# Reshaping an antibody interface on a Novosphingobium monooxygenase

The target is a protein from Novosphingobium sp. annotated as an antibiotic biosynthesis monooxygenase, possibly one domain of it. Its binding site spans a helical surface, a neighbouring strand and the loop that follows. The binder was an antibody Fv, with VH and VL each numbered sequentially rather than by an antibody scheme. All structures and outcomes here were computed, and none was measured.

Target sequence: MAEKENWGLLGRMVAKPGKRDELIAALQESSRDVPGKLVYLIQLEQDDPDAFWINEVWADKASYDACLTMPQVGRGMEAIQSLVAGMEHRTETVPLGDFD

Starting design: VH: QVQLQESGPGLVEPSGTLSLTCAVSGGSSDPFIIDTWVRQTPGTGLEWIGEIGPFNYKTYNPSLKSRVTISVDKSKNQFSLKLSSVIAADTAAYYCARGGEPNKAFDYWGQGTLVTVSS VL: DIQMTQSPSSLSASVGDRVSITCRASQNIYNYLNWYQQKPGKAPKLLINAASNLQSGVPSRVSGSGSGTDFTLTISSLQSEDFATYYCQQSDNNTSTFGQGTKVEIK

Structure prediction before any mutation:
């Protein structure tokens, strides 16, 4: 019996040209105080100025699913649609470690 | 109320490309919408082809993904299916459908359109 | 890849019978399992999402249960409008898979 079923999500986000900083700021604001989100790591691509990676760790997949019903998350998703060119390499993961 | 309608040629030559469009009316601004293609033959039942989700993220049935492209035209409220290198086994009724995260349950379906690959 | 095994492939029953249809997933899909009804010449109709949540307008004689790998759709007292083909659909991870269907026929 597994005691811990942490759930991870990794993806590459591509902003519209010149919009990466604005997109990241909006993502960080919409993710503030989301129950069950244990890690939210944004890493900038060194060679593509419009690209970055998001690595998330959640308490469980149910916590991630529940956040999709939060009004501030929905508003954040709507607000960033004009800033995003696309998402690539979306990968669900099993994170290893101790995530508070 | 959301309504979906498939359109496109009902007959495709072997080795050609099947091309369908789904027109959506009455849609919402829900950012978690999943738009999907499903096909059905009398012998195989329902087969998920692939879908397009938030930020145009696309996923495809692994058995078809080398031949499938799904795209969206937001200005026309439409999404499309292209299936290349078709064979007789691709003869089916093709449906477009809409659902949302997290359950990806498809609560809206088109009427379906039959596409025949001629021999 | 998540495989869905639906059983039986068909069954014959009479009005008033209790029928059960099962789906088994090749791995844990939690409650990410949906059920559809399809009548000849029509598009599928969503009956149940998240294993057990009944859609609006679906009669209470229809129910879903299960979690993990084993799921059941039950019709407690079959009516004439329930003769149809039923499909399960898993929606865990990035892909979706339908079961092969169960045709419910009048005896």
């Amino acid at each position: 019996m597994a005691e811990k079923e942490n759930w991870g999500l990794l993806g590459r986000m591509v902003a519209k040209p010149g919009k990466r900083d604005e997109l990241i700021a909006a993502l960080q604001e919409s993710s503030r105080d989301v129950p069950g989100k244990l890690v939210y790591l944004i890493q900038l691509e060194q060679d593509d100025p419009d690209a970055f990676w998001i690595n998330e760790v959640w308490a469980d997949k149910a916590s991630y699913d529940a956040c999709l019903t939060m009004p501030q998350v929905g508003r954040g998703m709507e607000a960033i649609q004009s800033l995003v060119a696309g998402m690539e390499h979306r990968t669900e993961t099993v994170p290893l470690g101790d995530f508070d | 109320q959301v309504q979906l309608q498939e359109s496109g040629p009902g007959l495709v030559e072997p080795s050609g490309t099947l091309s369908l469009t789904c027109a959506v009316s009455g849609g919402s601004s829900d950012p978690f919408i999943i738009d999907t293609w499903v096909r059905q033959t009398p012998g195989t039942g329902l087969e998920w082809i692939g879908e397009i989700g938030p930020f145009n993220y696309k996923t495809y049935n692994p058995s078809l993904k080398s031949r499938v492209t799904i795209s969206v035209d937001k200005s026309k409220n439409q999404f499309s299916l292209k299936l290349s290198s078709v064979i007789a086994a691709d003869t089916a009724a093709y449906y477009c459908a809409r659902g949302g995260e997290p359950n990806k349950a498809f609560d809206y379906w088109g009427q379906g359109t039959l596409v025949t690959v001629s021999s | 890849d998540i495989q869905m095994t639906q059983s039986p492939s068909s069954l014959s029953a009479s009005v008033g019978d209790r029928v059960s249809i099962t789906c088994r997933a090749s791995q844990n899909i939690y409650n990410y399992l949906n059920w559809y009804q399809q009548k000849p010449g029509k598009a599928p109709k969503l009956l149940i999402n998240a294993a057990s949540n009944l859609q609006s307008g679906v009669p209470s004689r229809v129910s879903g249960s299960g979690s993990g790998t084993d799921f059941t759709l039950t019709i407690s007292s079959l009516q004439s409008e329930d003769f149809a083909t039923y499909y399960c659909q898993q929606s865990d991870n990035n892909t979706s898979t339908f079961g092969q269907g169960t045709k419910v026929e009048i005896k």

At the start, VH Pro31, Phe32 and Pro102 lay against the target's helices, while VH Phe55 and Tyr57 reached the strand around target Met87. VL added mostly polar contacts, including those with target Lys61, Asp65 and Arg90. Each round edited the best design so far and was compared with it.

## The strand and loop around Met87 and Arg90

In round 1, where VH Y57W/VL Y32F was made, predicted affinity fell sharply. VH Tyr57 had rested on target Met87, Glu88 and Arg90, hydrogen bonding to the Arg90 backbone. VL Tyr32 had lain against target Lys61 and Asp65, with a hydrogen bond to the latter. The variant could not be placed reliably on the target. Tryptophan's bulk or the missing VL hydroxyl could have been responsible.

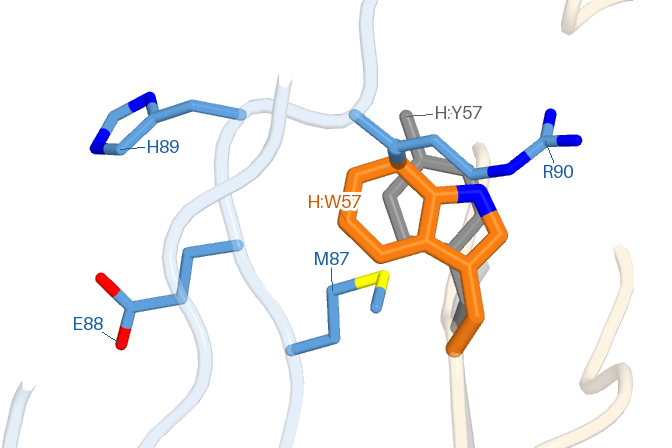
VH Y57W beside target Met87, Glu88, His89 and Arg90, with the old side chain gray, the new one orange and target residues blue. The close-ups each come from a single predicted structure, whose polar contacts are dashed; the text counts only contacts that most of the models share.

For round 2, the prediction was that VH G100D/VL N94R left binding about unchanged. VH position 100 made no lasting target contact as either residue. VL Asn94 had hydrogen bonded to target Arg90, including its backbone, whereas arginine only grazed target Glu92. Those bonds therefore seemed dispensable in this pairing. The starting design stayed in place.

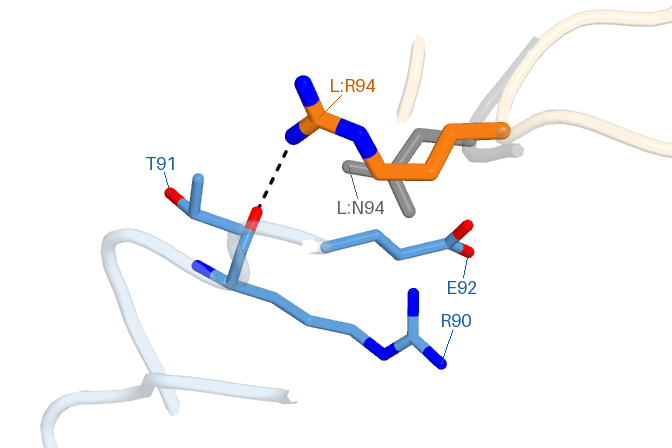
VL N94R near target Arg90, Thr91 and Glu92.

Round 3 gave mutant VH F55Y/Y57F, and predicted binding was enhanced. In CDR-H2, Phe55 had contacted target Met77, Ile80, Gln81, Val84 and Met87. Tyr55 traded Gln81 and Val84 for Met13, and its backbone hydrogen bonded to that of Met87, much as neighbouring strands pair. VH Phe57 kept its ring on target Met87 and Arg90, without the earlier hydrogen bond or Glu88 contact.

Elsewhere, VH Asn56 gained a hydrogen bond to the target Ala85 backbone, and VH Lys74 gained one to target Gln81. The loop seemed better seated along the strand, although neither edit could be credited alone. Both were carried forward.

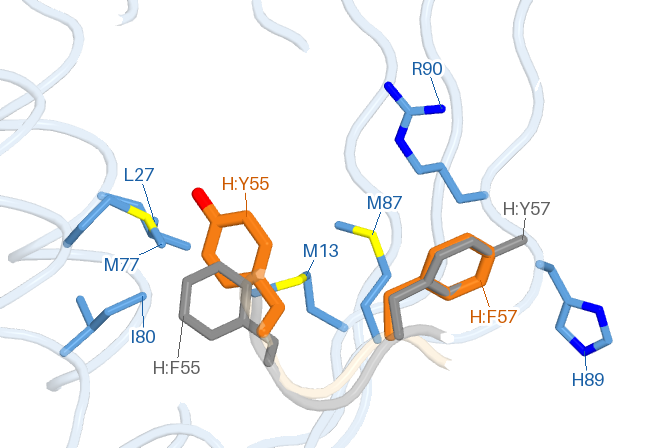
VH F55Y/Y57F among target Met13, Leu27, Met77, Ile80, Met87, His89 and Arg90.

With VH P54R/N56D in round 4, predicted affinity dropped steeply. VH Pro54 had only brushed target Met77, and VH Asn56 had bonded to the target Ala85 backbone. No dependable complex emerged. Aspartate lacks asparagine's side-chain hydrogen bond donor, and arginine would bring a long, charged group toward a greasy surface, so either edit might have disturbed the loop.

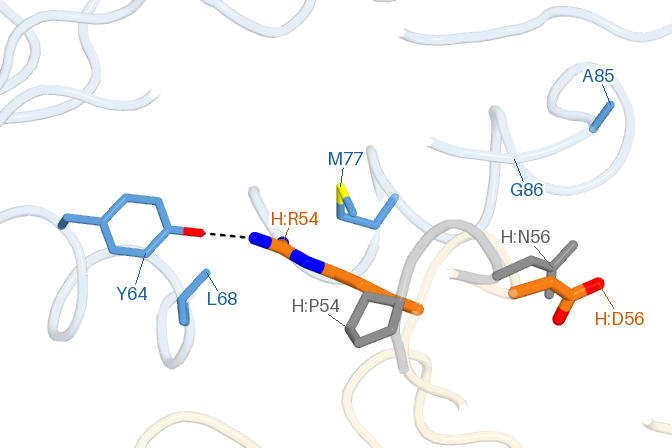
VH P54R/N56D with target Tyr64, Leu68, Met77, Ala85 and Gly86.

## The helical face from Lys61 to Met77

In round 5, VH P102D/VL N93D was expected to weaken binding greatly. VH Pro102, in CDR-H3, had sat against target Asp65 and Leu68, while VL Asn93 lightly touched target Lys61 and Glu92. The variant's position on the target was uncertain. Repulsion is a plausible cause, since each new aspartate replaced a residue lying near an acidic target side chain.

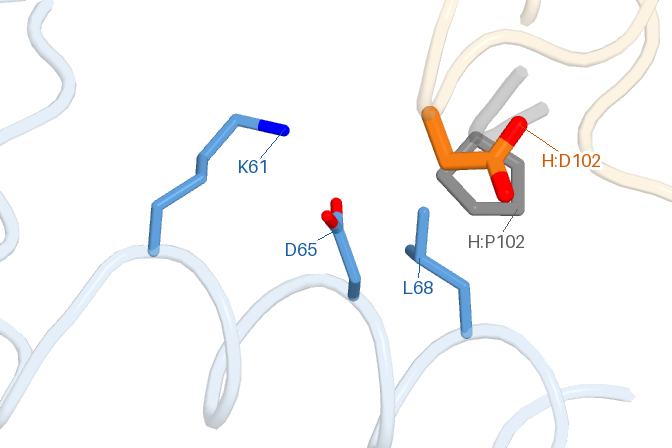
VH P102D beside target Lys61, Asp65 and Leu68.

Round 6 produced mutant VH F32R/VL Y32V, whose predicted binding was much diminished. VH Phe32, in CDR-H1, had covered a hydrophobic patch of target Leu68, Val73 and Met77. VL Tyr32 had still contacted target Lys61 and Asp65. No trustworthy arrangement was found with both rings gone. Arginine is probably a poor match for that patch, and valine has neither tyrosine's reach nor its hydroxyl.

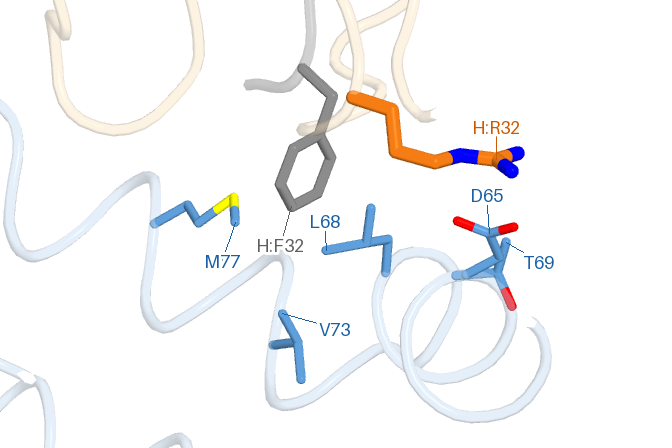
VH F32R with target Asp65, Leu68, Thr69, Val73 and Met77.

## The aromatic contacts across the site

Where VH F57W/VL Y32F was made in round 7, predicted affinity again fell a long way. The edits replaced the VH ring lying on target Met87 and Arg90 and removed the VL hydrogen bond to target Asp65. Once more the binder had no clear placement. These were the same new residues as in round 1, so the revised CDR-H2 had not rescued the pair, and their separate effects remained unknown.

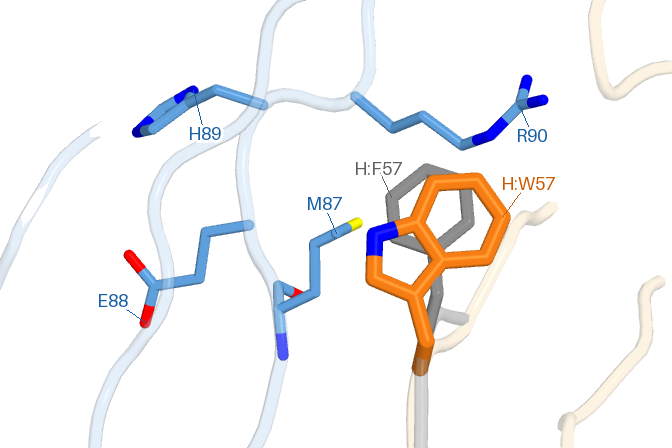
VH F57W, overlaid on the earlier design's pose, with target Met87, Glu88, His89 and Arg90.

The computed verdict in round 8 was that VH P54A/Y55F weakened binding. VH Ala54 lost proline's faint contact with target Met77. VH Phe55 kept contact with target Met13, Met77, Ile80 and Met87, added Val84 and Gly86, and retained the backbone bond to Met87, which therefore did not require tyrosine.

However, the hydrogen bonds from VH Asn56 to target Ala85 and from VH Lys74 to target Gln81 disappeared. Losing the hydroxyl or the proline's rigidity may have shifted the loop, at a cost that wider packing did not repay.

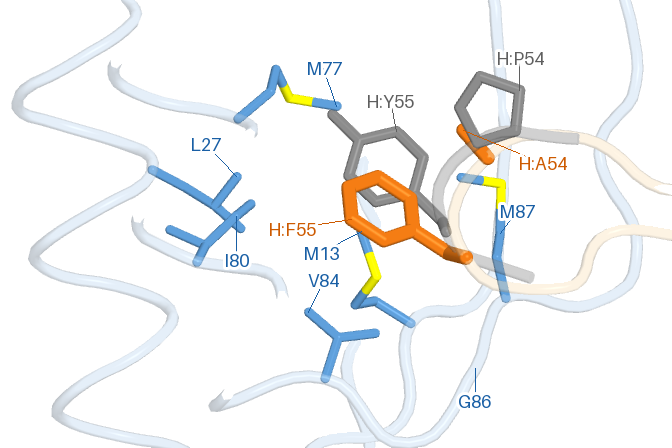
VH P54A/Y55F with target Met13, Leu27, Met77, Ile80, Val84, Gly86 and Met87.

Round 9 made mutant VH P54G/VL Y32D, and modelled binding was greatly reduced. The edits removed the proline near target Met77 and the tyrosine on target Lys61 and Asp65, leaving no convincing bound structure. Glycine may have loosened CDR-H2. Aspartate might have paired with Lys61, but it offered no ring and risked repelling Asp65.

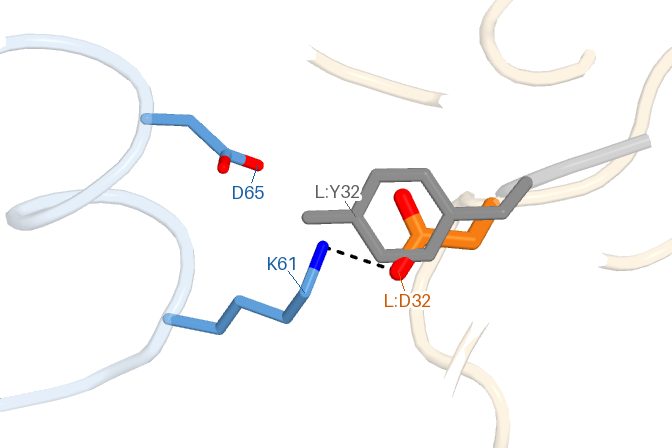
VL Y32D beside target Lys61 and Asp65.

With VH F32L/VL N94F in round 10, predicted affinity declined severely. The old residues had covered target Leu68, Val73 and Met77 and hydrogen bonded to target Arg90, respectively. The new complex could not be modelled with confidence. Since round 2 had tolerated losing the asparagine, likelier causes were leucine's smaller surface or a poor fit for phenylalanine in CDR-L3.

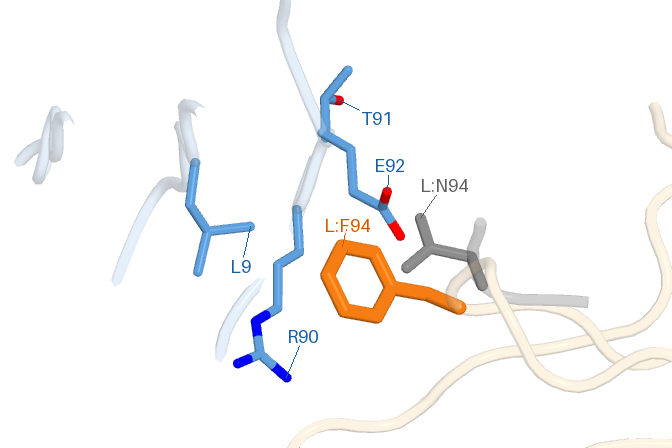
VL N94F near target Leu9, Arg90, Thr91 and Glu92.

## CDR-H3 and its neighbours between the helices and Glu92

In round 11, VH P102Q/VL Y30K was predicted to strengthen binding. VH Pro102 had contacted target Asp65 and Leu68. Glutamine stayed on Asp65 and added a hydrogen bond to target Lys61 involving the backbone. VL Tyr30 had by then no persistent contact, and lysine just reached target Glu92, a compatible charge.

The surroundings also changed. VH Glu101 formed a salt bridge with target Arg90, and VL Tyr32 moved its hydrogen bond from target Asp65 to Glu92, against which it also packed. Hydrogen bonds from VH Lys74 to target Gln81 and from VL Asn94 to target Arg90 were lost, though the latter's bond to the Arg90 backbone remained. Removing proline may have freed CDR-H3 to settle differently, but the lysine could also have contributed. Both edits were kept.

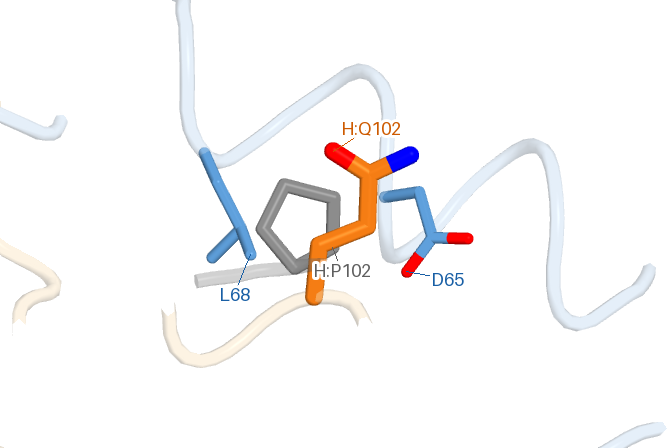
VH P102Q beside target Asp65 and Leu68.

Round 12 gave mutant VH I33T/G100L, with improved predicted binding. Neither position held a steady target contact before or after, so direct contacts did not explain the gain. Nearby, VH Glu101 came to rest on target Tyr64 and Leu68, and VH Gln102 reached Leu68 too. The edits may have reshaped the loops from behind the interface. This became the best design so far.

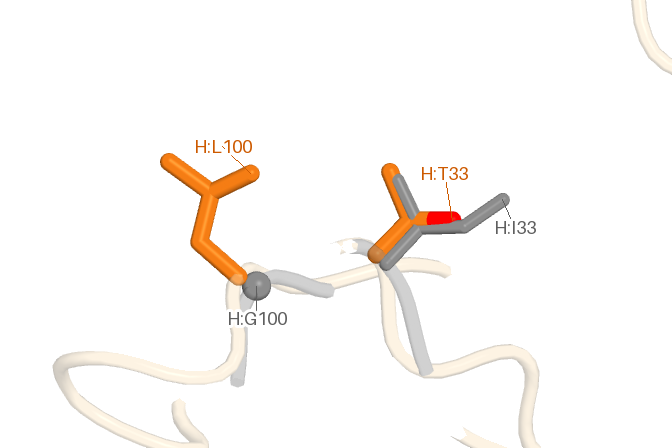
VH I33T/G100L, with no target residue close enough to be drawn.

Where VH Q102T/VL N94E was made in round 13, predicted affinity slipped. VH Thr102 preserved the bond to target Lys61 and the contact with Asp65, but both it and VH Glu101 lost Leu68. VL Glu94 gave up asparagine's bond to the target Arg90 backbone and only skimmed His89 and Arg90, forming no salt bridge. Given round 2, the thinner cover over Leu68 seemed a plausible cause, though it was not isolated.

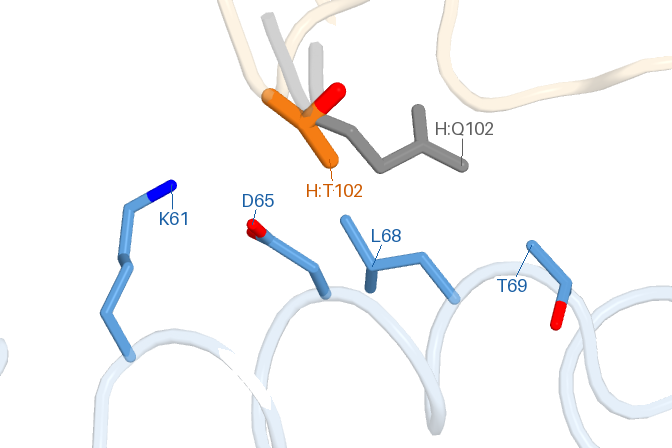
VH Q102T with target Lys61, Asp65, Leu68 and Thr69.

For round 14, the calculation indicated that VH F32A/N56R weakened binding markedly. VH Ala32 kept target Leu68 but no longer reached Val73 or Met77. VH Arg56 exchanged the bond to the target Ala85 backbone for bonds to Gln81 and the Val84 backbone, while approaching the like charge of target Lys16. VL Tyr32 also stopped packing against target Glu92. The new hydrogen bonds apparently could not offset lost packing and possible repulsion.

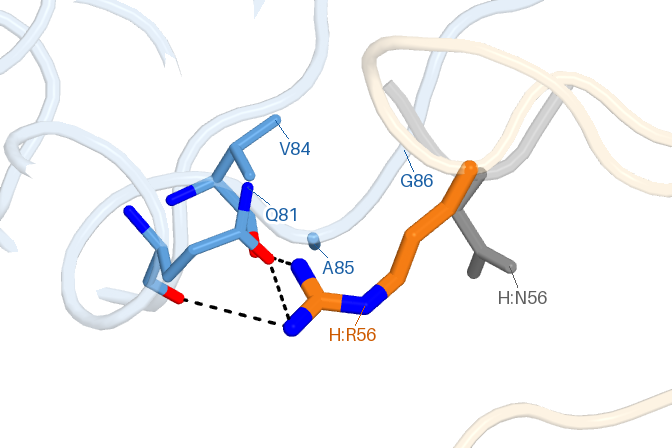
VH N56R near target Gln81, Val84, Ala85 and Gly86.

Round 15 produced mutant VH F32R/E101A, and predicted binding was far weaker. VH Arg32 hydrogen bonded to the backbone at target Leu68 and Met70 and lay on Gly74 and Met77, but lost phenylalanine's packing on Leu68 and Val73. VH Glu101 had bonded to target Tyr64, packed against it and Leu68, and formed the Arg90 salt bridge. Alanine retained only a slight touch on Leu68.

The bonds from VH Asn56 to target Ala85 and from VH Gln102 to target Lys61 also vanished. Added packing by VH Pro31, Pro54 and Tyr55, and relief of a like-charge approach between VH Lys104 and target Arg90, seemingly fell well short of compensating.

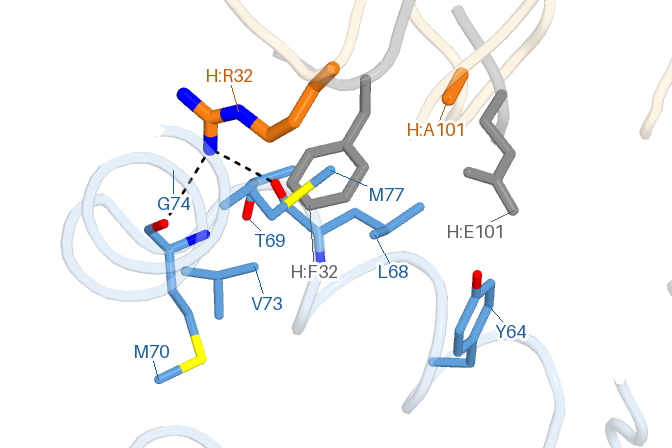
VH F32R/E101A with target Tyr64, Leu68, Thr69, Met70, Val73, Gly74 and Met77.

## The interface as a whole

The best design overall came from round 12 and carried VH I33T/F55Y/Y57F/G100L/P102Q and VL Y30K. Its interface was modelled with confidence, and its predicted binding was far better than the starting design's.

Final design: VH: QVQLQESGPGLVEPSGTLSLTCAVSGGSSDPFTIDTWVRQTPGTGLEWIGEIGPYNFKTYNPSLKSRVTISVDKSKNQFSLKLSSVIAADTAAYYCARGLEQNKAFDYWGQGTLVTVSS VL: DIQMTQSPSSLSASVGDRVSITCRASQNIKNYLNWYQQKPGKAPKLLINAASNLQSGVPSRVSGSGSGTDFTLTISSLQSEDFATYYCQQSDNNTSTFGQGTKVEIK

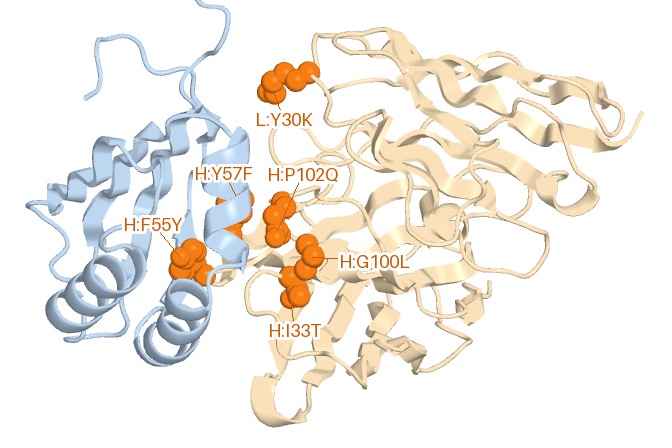
The whole final complex, with the target pale blue, the binder pale orange and side chains that differ from the start as orange spheres.

Because edits came in pairs, single-position preferences remain inferences. The predictions favored aromatic rings on the target's hydrophobic surfaces: VH Phe32 on Leu68, Val73 and Met77, VH Tyr55 among Met13, Leu27, Met77, Ile80 and Met87, and VH Phe57 on Met87, Glu88 and Arg90. They also favored pairing with the strand's backbone through VH Tyr55 and the small, neutral Asn56, with Pro54 retained beside them.

On the polar side, the predictions favored an acid at VH 101 linking target Tyr64 and Arg90, and a long, neutral side chain at VH 102 over target Asp65 and Leu68. Target Glu92 was met by VL Tyr32 and a salt bridge from VH Lys104, while VH Thr33/Leu100 seemed to help indirectly. The predictions disfavored pairs that replaced VH Phe32, VH Pro54 or VL Tyr32, enlarged VH 57 to tryptophan, charged VH 56, or placed new acids near target Asp65 and Glu92.